Recognition of a PadR family transcriptional regulator by a nanobody

A charged protein surface is already well served by water, so a binder must compensate for each polar group it buries. This site on a PadR family transcriptional regulator from the Bacteroidota/Chlorobiota group poses that problem with acidic and basic side chains interspersed across helices, strands and loops.

Target sequence: MITRSLATATLRPMVLALLDGRPEYGYQIIARIRKLSGGEIDWTTGTLYPFLHGLENEGLVESFWQAAESAPRRKYYRLTPAGERALEAERTQWQQVHAMLAPLFAGGR

Starting nanobody: QVQLVESGGALVQPGGSLRLSCAASGFLVSKHSMRWYRQAPGKEREWVAGMNKYGTEISYEDSVKGRFTISRDDARNTVYLQMNSLKPEDTAVYYCNVYDEQEYWGQGTQVTVSS

Co-folded model of the target and the binder:
Amino acid sequence: MITRSLATATLRPMVLALLDGRPEYGYQIIARIRKLSGGEIDWTTGTLYPFLHGLENEGLVESFWQAAESAPRRKYYRLTPAGERALEAERTQWQQVHAMLAPLFAGGR
Amino acid sequence: QVQLVESGGALVQPGGSLRLSCAASGFLVSKHSMRWYRQAPGKEREWVAGMNKYGTEISYEDSVKGRFTISRDDARNTVYLQMNSLKPEDTAVYYCNVYDEQEYWGQGTQVTVSS
């Protein structure tokens, strides 16, 4: 389980990655963030939707409606092409962090 | 430049199977997230299945889970949608989709499920 401070720093790349090749609706995004953060991030819709609106304003995600089989229509979010590029930039950044830290953490190996 | 060409659509009876192909050019399918959408008459285009570029995240719309399988052949630069246990509700034009600087769609292939 990672600290709340570190989990918060990963929210932007985490949300973008959750949408890679796969649209998601709000409740499912909340559930997946909670699981991946080990319970440290337990967002409500009142927190999630302003975050998603920020990403929409940046042009990184967009929304659409799609019916679930036995449920009302849900509002899904998917990456835009710019969002996919932003995800790759985030991925590179975190790969660089890993490359710096992993040899040091391996220590006397 | 980037082109996507879907094929394999046909008229089939309920319960039948089809495999759709999406032949890609101008980019490598192994380097991009790939998606299948469909559009039934009078409806908006709806997402069906997706695969991230690493092949580690594969996902399906609820009504097709367990019946449809997305896959790819990197050597042939082609993405597939295997469709089993087809239902009349699966009747639609099927499109593949990719982002490469911008969003690209194929022309689509018609699948009709009717007795």

Numbering is sequential along each chain and follows no antibody scheme. All structures and binding outcomes here are computed, and none has been measured.

In the starting model, nanobody S33, W47 and S59 meet the target's D20 to P23 loop. Nanobody R35, K53 and E103 form salt bridges with target E84, E88 and R78, respectively. Each round mutates the best nanobody so far, called the parent sequence.

Round 1, G50->R + K53->R + Y54->F, is predicted to diminish binding sharply. In the parent, G50 grazes target G21, K53 pairs with target E88, and Y54 hydrogen bonds to target R91. Arginine at 50 may crowd the loop, and phenylalanine lacks tyrosine's hydroxyl, but the variant yields no reliable pose to confirm either cost.

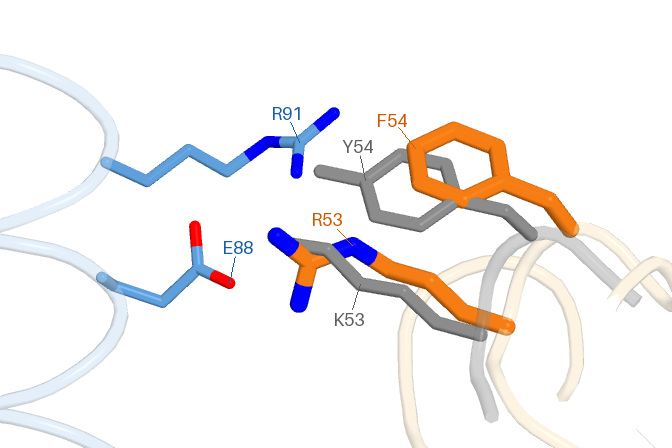
K53->R + Y54->F overlaid on the parent pose near target E88 and R91, with old side chains gray, new ones orange and target residues blue. Here and below, any dashes link polar atoms that lie close in one sampled model; the text counts only contacts that most of the models share.

Round 2, S33->G + Y54->F + S59->A + Y99->S, is strongly disfavored by the calculation. It trims side chains that hydrogen bond to target D20, R91 and R78 or rest against target R22. The variant cannot be placed with confidence, plausibly because several supports go at once.

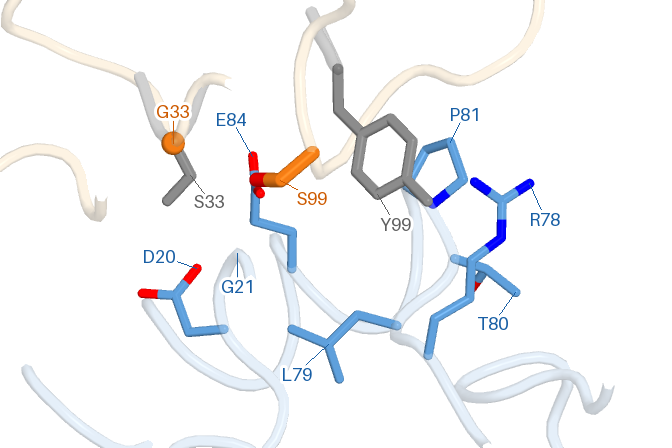
Y99->S + S33->G overlaid on the parent pose near target D20, R78 and E84.

Round 3, Y54->L + S59->K + Y99->V + E101->D, is predicted to bind far worse. Its geometry is uncertain, but it removes the rings that lie against target R91 and P81, and could bring a lysine up against the like charge of target R22.

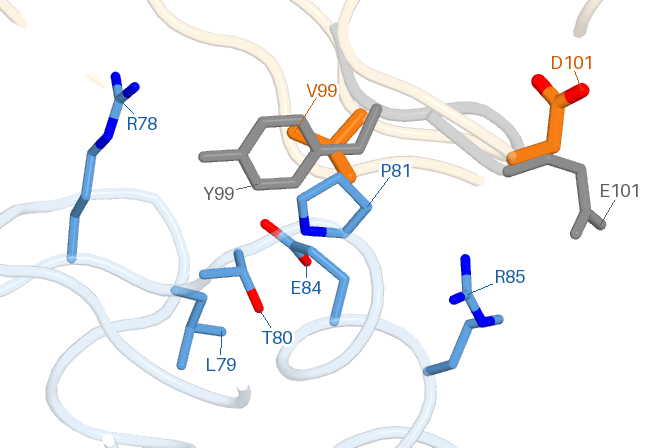
Y99->V + E101->D beside target R78 to P81, E84 and R85.

Round 4, S33->T + R35->L + G50->R + E101->H, is predicted to destabilize the complex severely. Leucine cannot replace the salt bridge from R35 to target E84. With three other mutations and no dependable model, that loss is only one candidate cause.

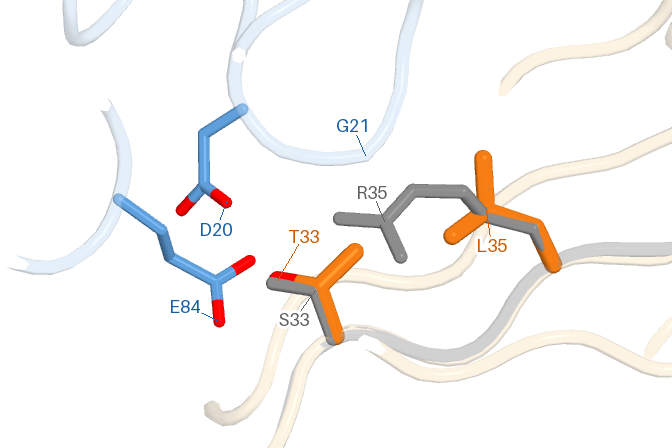
S33->T + R35->L overlaid on the parent pose near target D20, G21 and E84.

Round 5, R35->S + Y54->L + Y99->F + E103->Q, is predicted to be very harmful. No convincing pose emerges. The charges that pair with target E84 and R78 both disappear, which may leave those residues poorly compensated.

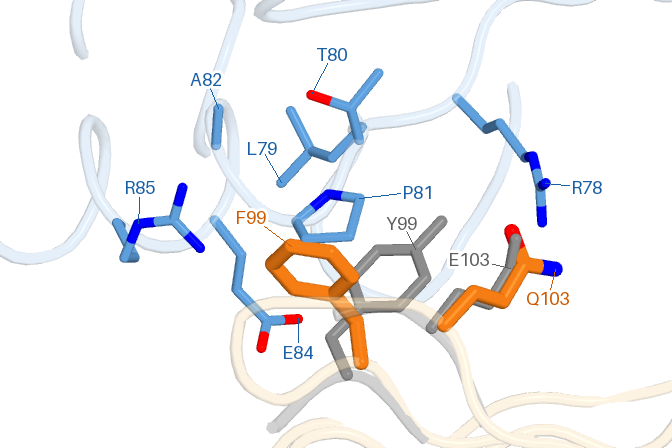
Y99->F + E103->Q overlaid on the parent pose near target R78 to A82, E84 and R85.

Round 6, Y99->N, is predicted to bind worse. The tyrosine in this CDR3 loop lies across target L79, T80, P81 and E84, hydrogen bonding to target R78 and the L79 backbone. The smaller asparagine probably covers less of this patch, although its placement is unresolved.

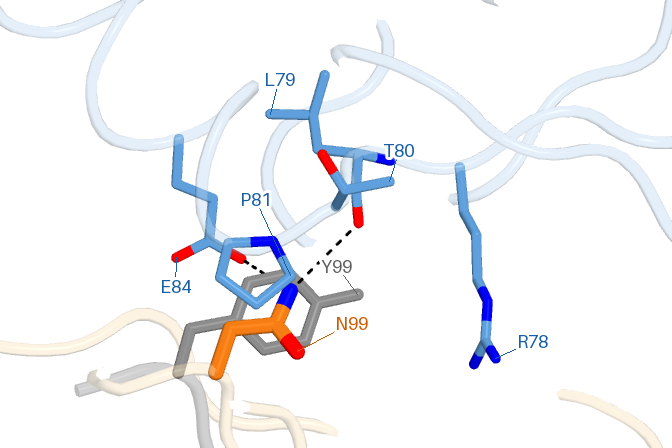
Y99->N beside target R78 to P81 and E84.

Round 7, G55->L + Y99->N + Q102->K, is predicted to boost binding and becomes the parent sequence. N99 keeps the bond to the target's L79 backbone, sits against target P81, and hydrogen bonds to target E84 instead of R78. Nanobody E44 gains a salt bridge with target R73, while E101 loses its backbone bond to target R85.

Since asparagine alone is disfavored, one or both companion mutations must make the difference. Their contacts do not show how: L55 has no persistent partner, and K102 only brushes target P81.

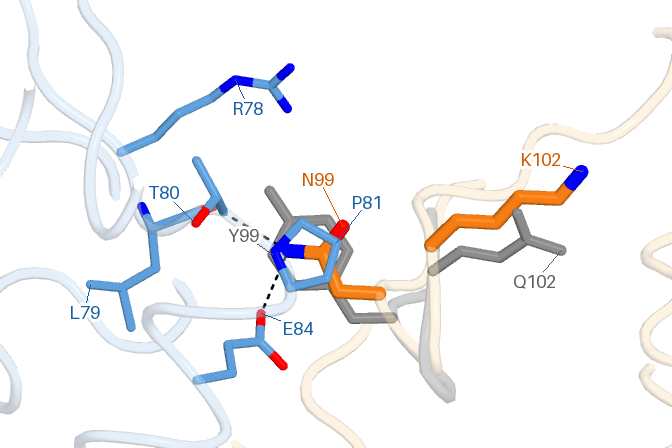
Y99->N + Q102->K beside target R78 to P81 and E84.

Round 8, E101->D, is predicted to be harmless but brings no gain, so the parent stays. Either acid only skims target P81 and R85, which may explain why length matters little.

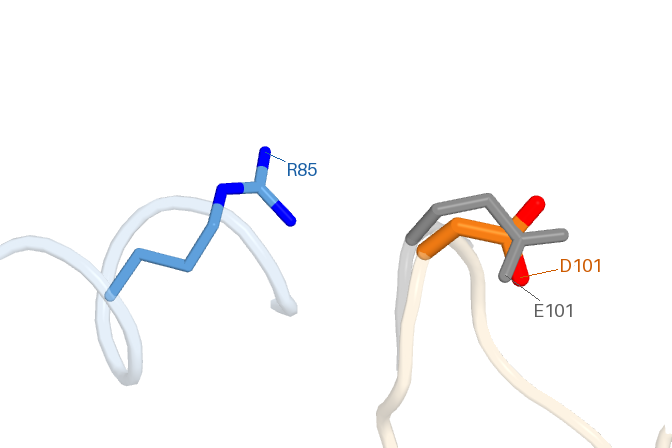
E101->D beside target R85.

Round 9, S33->A, leaves predicted binding about the same and is not retained. The hydrogen bond to target D20 gives way to glancing contact, suggesting that it is worth little more than the bonds to water it replaces.

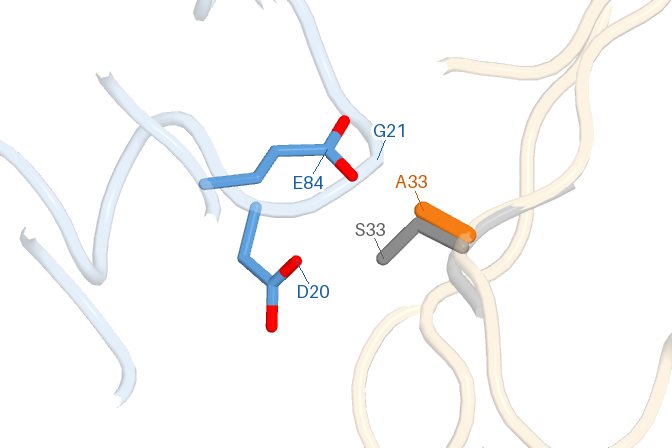
S33->A beside target D20, G21 and E84.

Round 10, S33->I + Y54->H + E57->D + N99->M, is heavily disfavored by the calculation. Methionine lacks the amide with which N99 can engage target L79 and E84, and shortening E57 may strain its salt bridge to target R32. Without a trustworthy pose, both remain inferences.

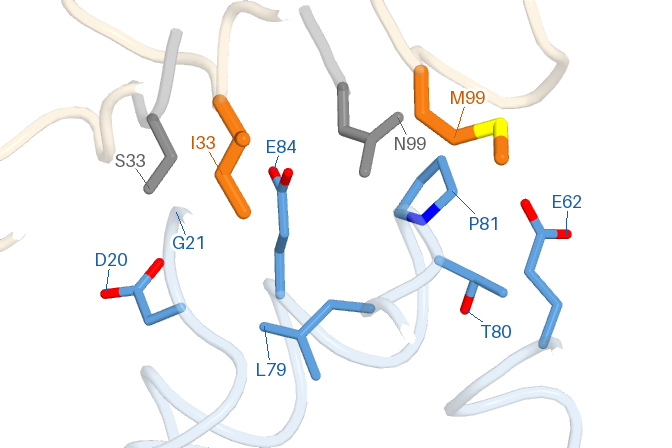
N99->M + S33->I near target D20, L79, P81 and E84.

Round 11, G50->P + Y54->L + S59->D, is predicted to diminish binding greatly. The parent's Y54 hydrogen bonds to target E88 and R91, which a leucine side chain cannot do. Proline may distort the nanobody strand and aspartate alters the contact with target R22, but the new arrangement is undetermined.

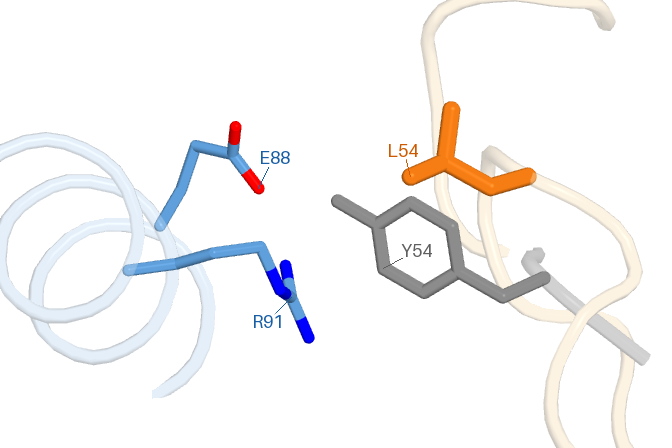
Y54->L beside target E88 and R91.

Round 12, N99->S, is predicted to bind much worse, and here a single mutation is responsible. No well-defined complex results. Serine is polar too, but is probably too short to span the target's L79 backbone and E84 as asparagine does.

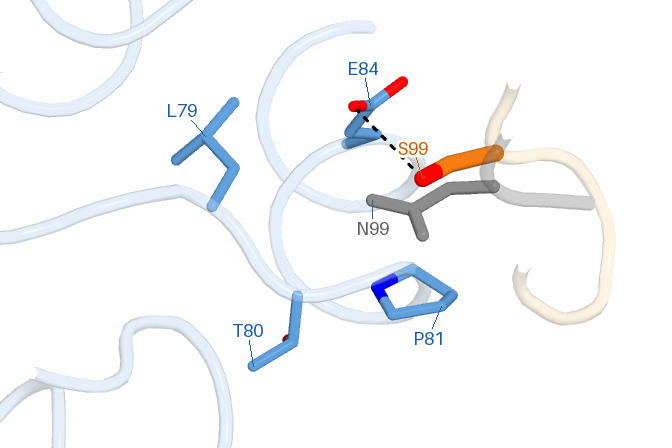
N99->S beside target L79, T80, P81 and E84.

Round 13, N52->R + S59->P + N97->D + K102->V, is predicted to destabilize the complex. Where N52 rests on target D20, arginine bonds to that residue's backbone but approaches target R22 and R32. Nanobody R35 also comes close to target R78. Repulsion is a plausible cause, since the other mutated positions keep similar contacts.

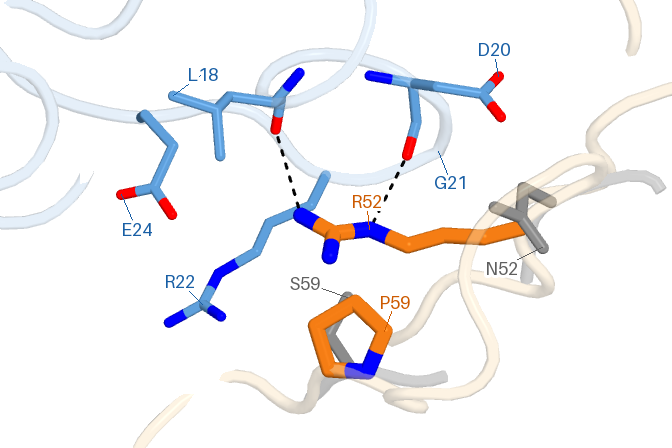
N52->R + S59->P near target L18, D20, G21, R22 and E24.

Round 14, K53->I, is predicted to be helpful and is carried forward. The salt bridge to target E88 disappears, and the backbone at 53 bonds to target D20. Nanobody N52 gains hydrogen bonds to the target backbone at A17 and D20, and Y54 settles against that same aspartate. A closer fit of this CDR2 loop apparently outweighs both the lost ion pair and the loss of framework contacts with target R73 and Q66.

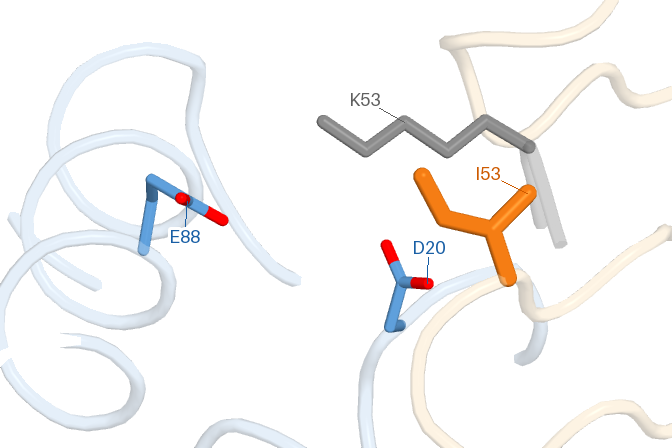
K53->I beside target D20 and E88.

Round 15, D100->L, is predicted to be neutral, and the parent is unchanged. Both side chains make only marginal contact with target P81 and R85. A new salt bridge from nanobody R35 to target D20 brings no evident benefit.

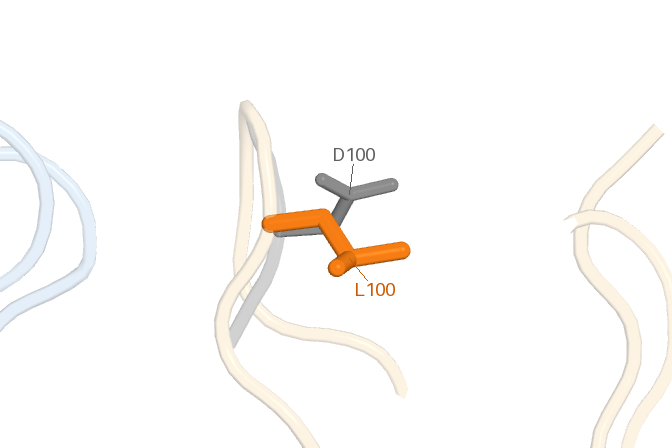
D100->L, with no target residue close enough to be drawn.

Round 16, I53->K + T56->D + D100->N + K102->G, is predicted to diminish binding. Lysine regains target E88 and keeps the backbone bond to target D20, while the other mutated positions have little or no contact. The backbone bond from E101 to target R85, present again in the parent, is lost. The result fits a preference for isoleucine at 53 without isolating it.

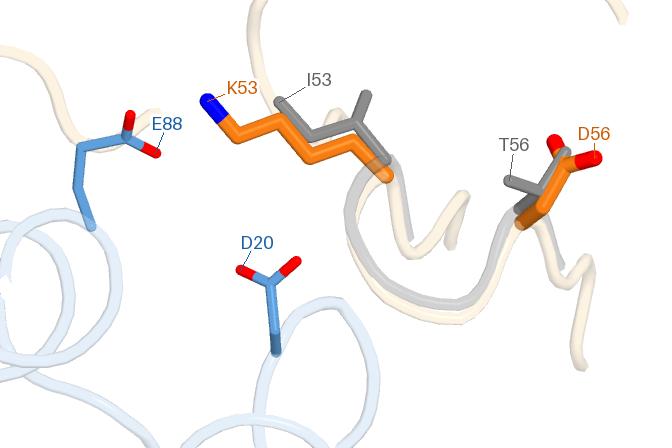
I53->K + T56->D with target D20 and E88.

Round 17, H32->R + S33->A + T56->D + D100->L, is favored by the calculation and becomes the parent sequence. A33 leans on target D20 in place of a hydrogen bond, and the nanobody's new R32 just reaches target E84. D56 and L100 remain peripheral, and L55 loses contact with target A17. These contacts do not explain the gain. The mutations at 33 and 100 are each neutral alone, which points to the other two or to the combination.

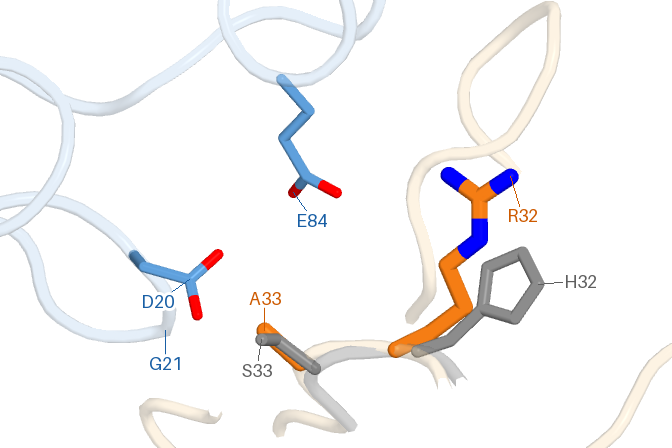
S33->A + H32->R near target D20, G21 and E84.

This design is the best overall and is predicted to bind far better than the starting nanobody. It carries H32->R + S33->A + K53->I + G55->L + T56->D + Y99->N + D100->L + Q102->K.

Final sequence: QVQLVESGGALVQPGGSLRLSCAASGFLVSKRAMRWYRQAPGKEREWVAGMNIYLDEISYEDSVKGRFTISRDDARNTVYLQMNSLKPEDTAVYYCNVNLEKEYWGQGTQVTVSS

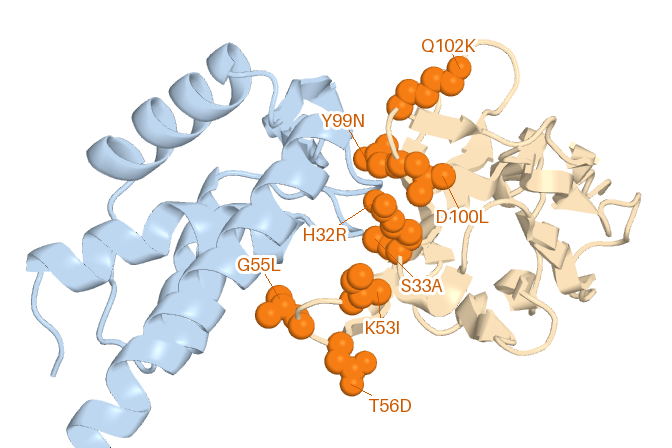
The whole final complex, with the target pale blue, the nanobody pale orange and side chains that differ from the start as orange spheres.

The predictions favor a binder that hydrogen bonds to this target's exposed backbone: N52 to target A17 and D20, W47 to target G21, and N99 to target L79. Asparagine at 99 is favored in the company of L55 and K102, and serine is a poor substitute. At 53, isoleucine is preferred to a lysine that forms a salt bridge, and a small residue suffices at 33. The favored design also keeps Y54 against target D20, L87 and R91, and pairs R35, E57 and E103 with target E84, R32 and R78, although none of these positions is tested alone.

The calculations disfavor combinations that strip several of these contacts, put arginine or proline at 50, or add positive charge near the target's R22 and R32.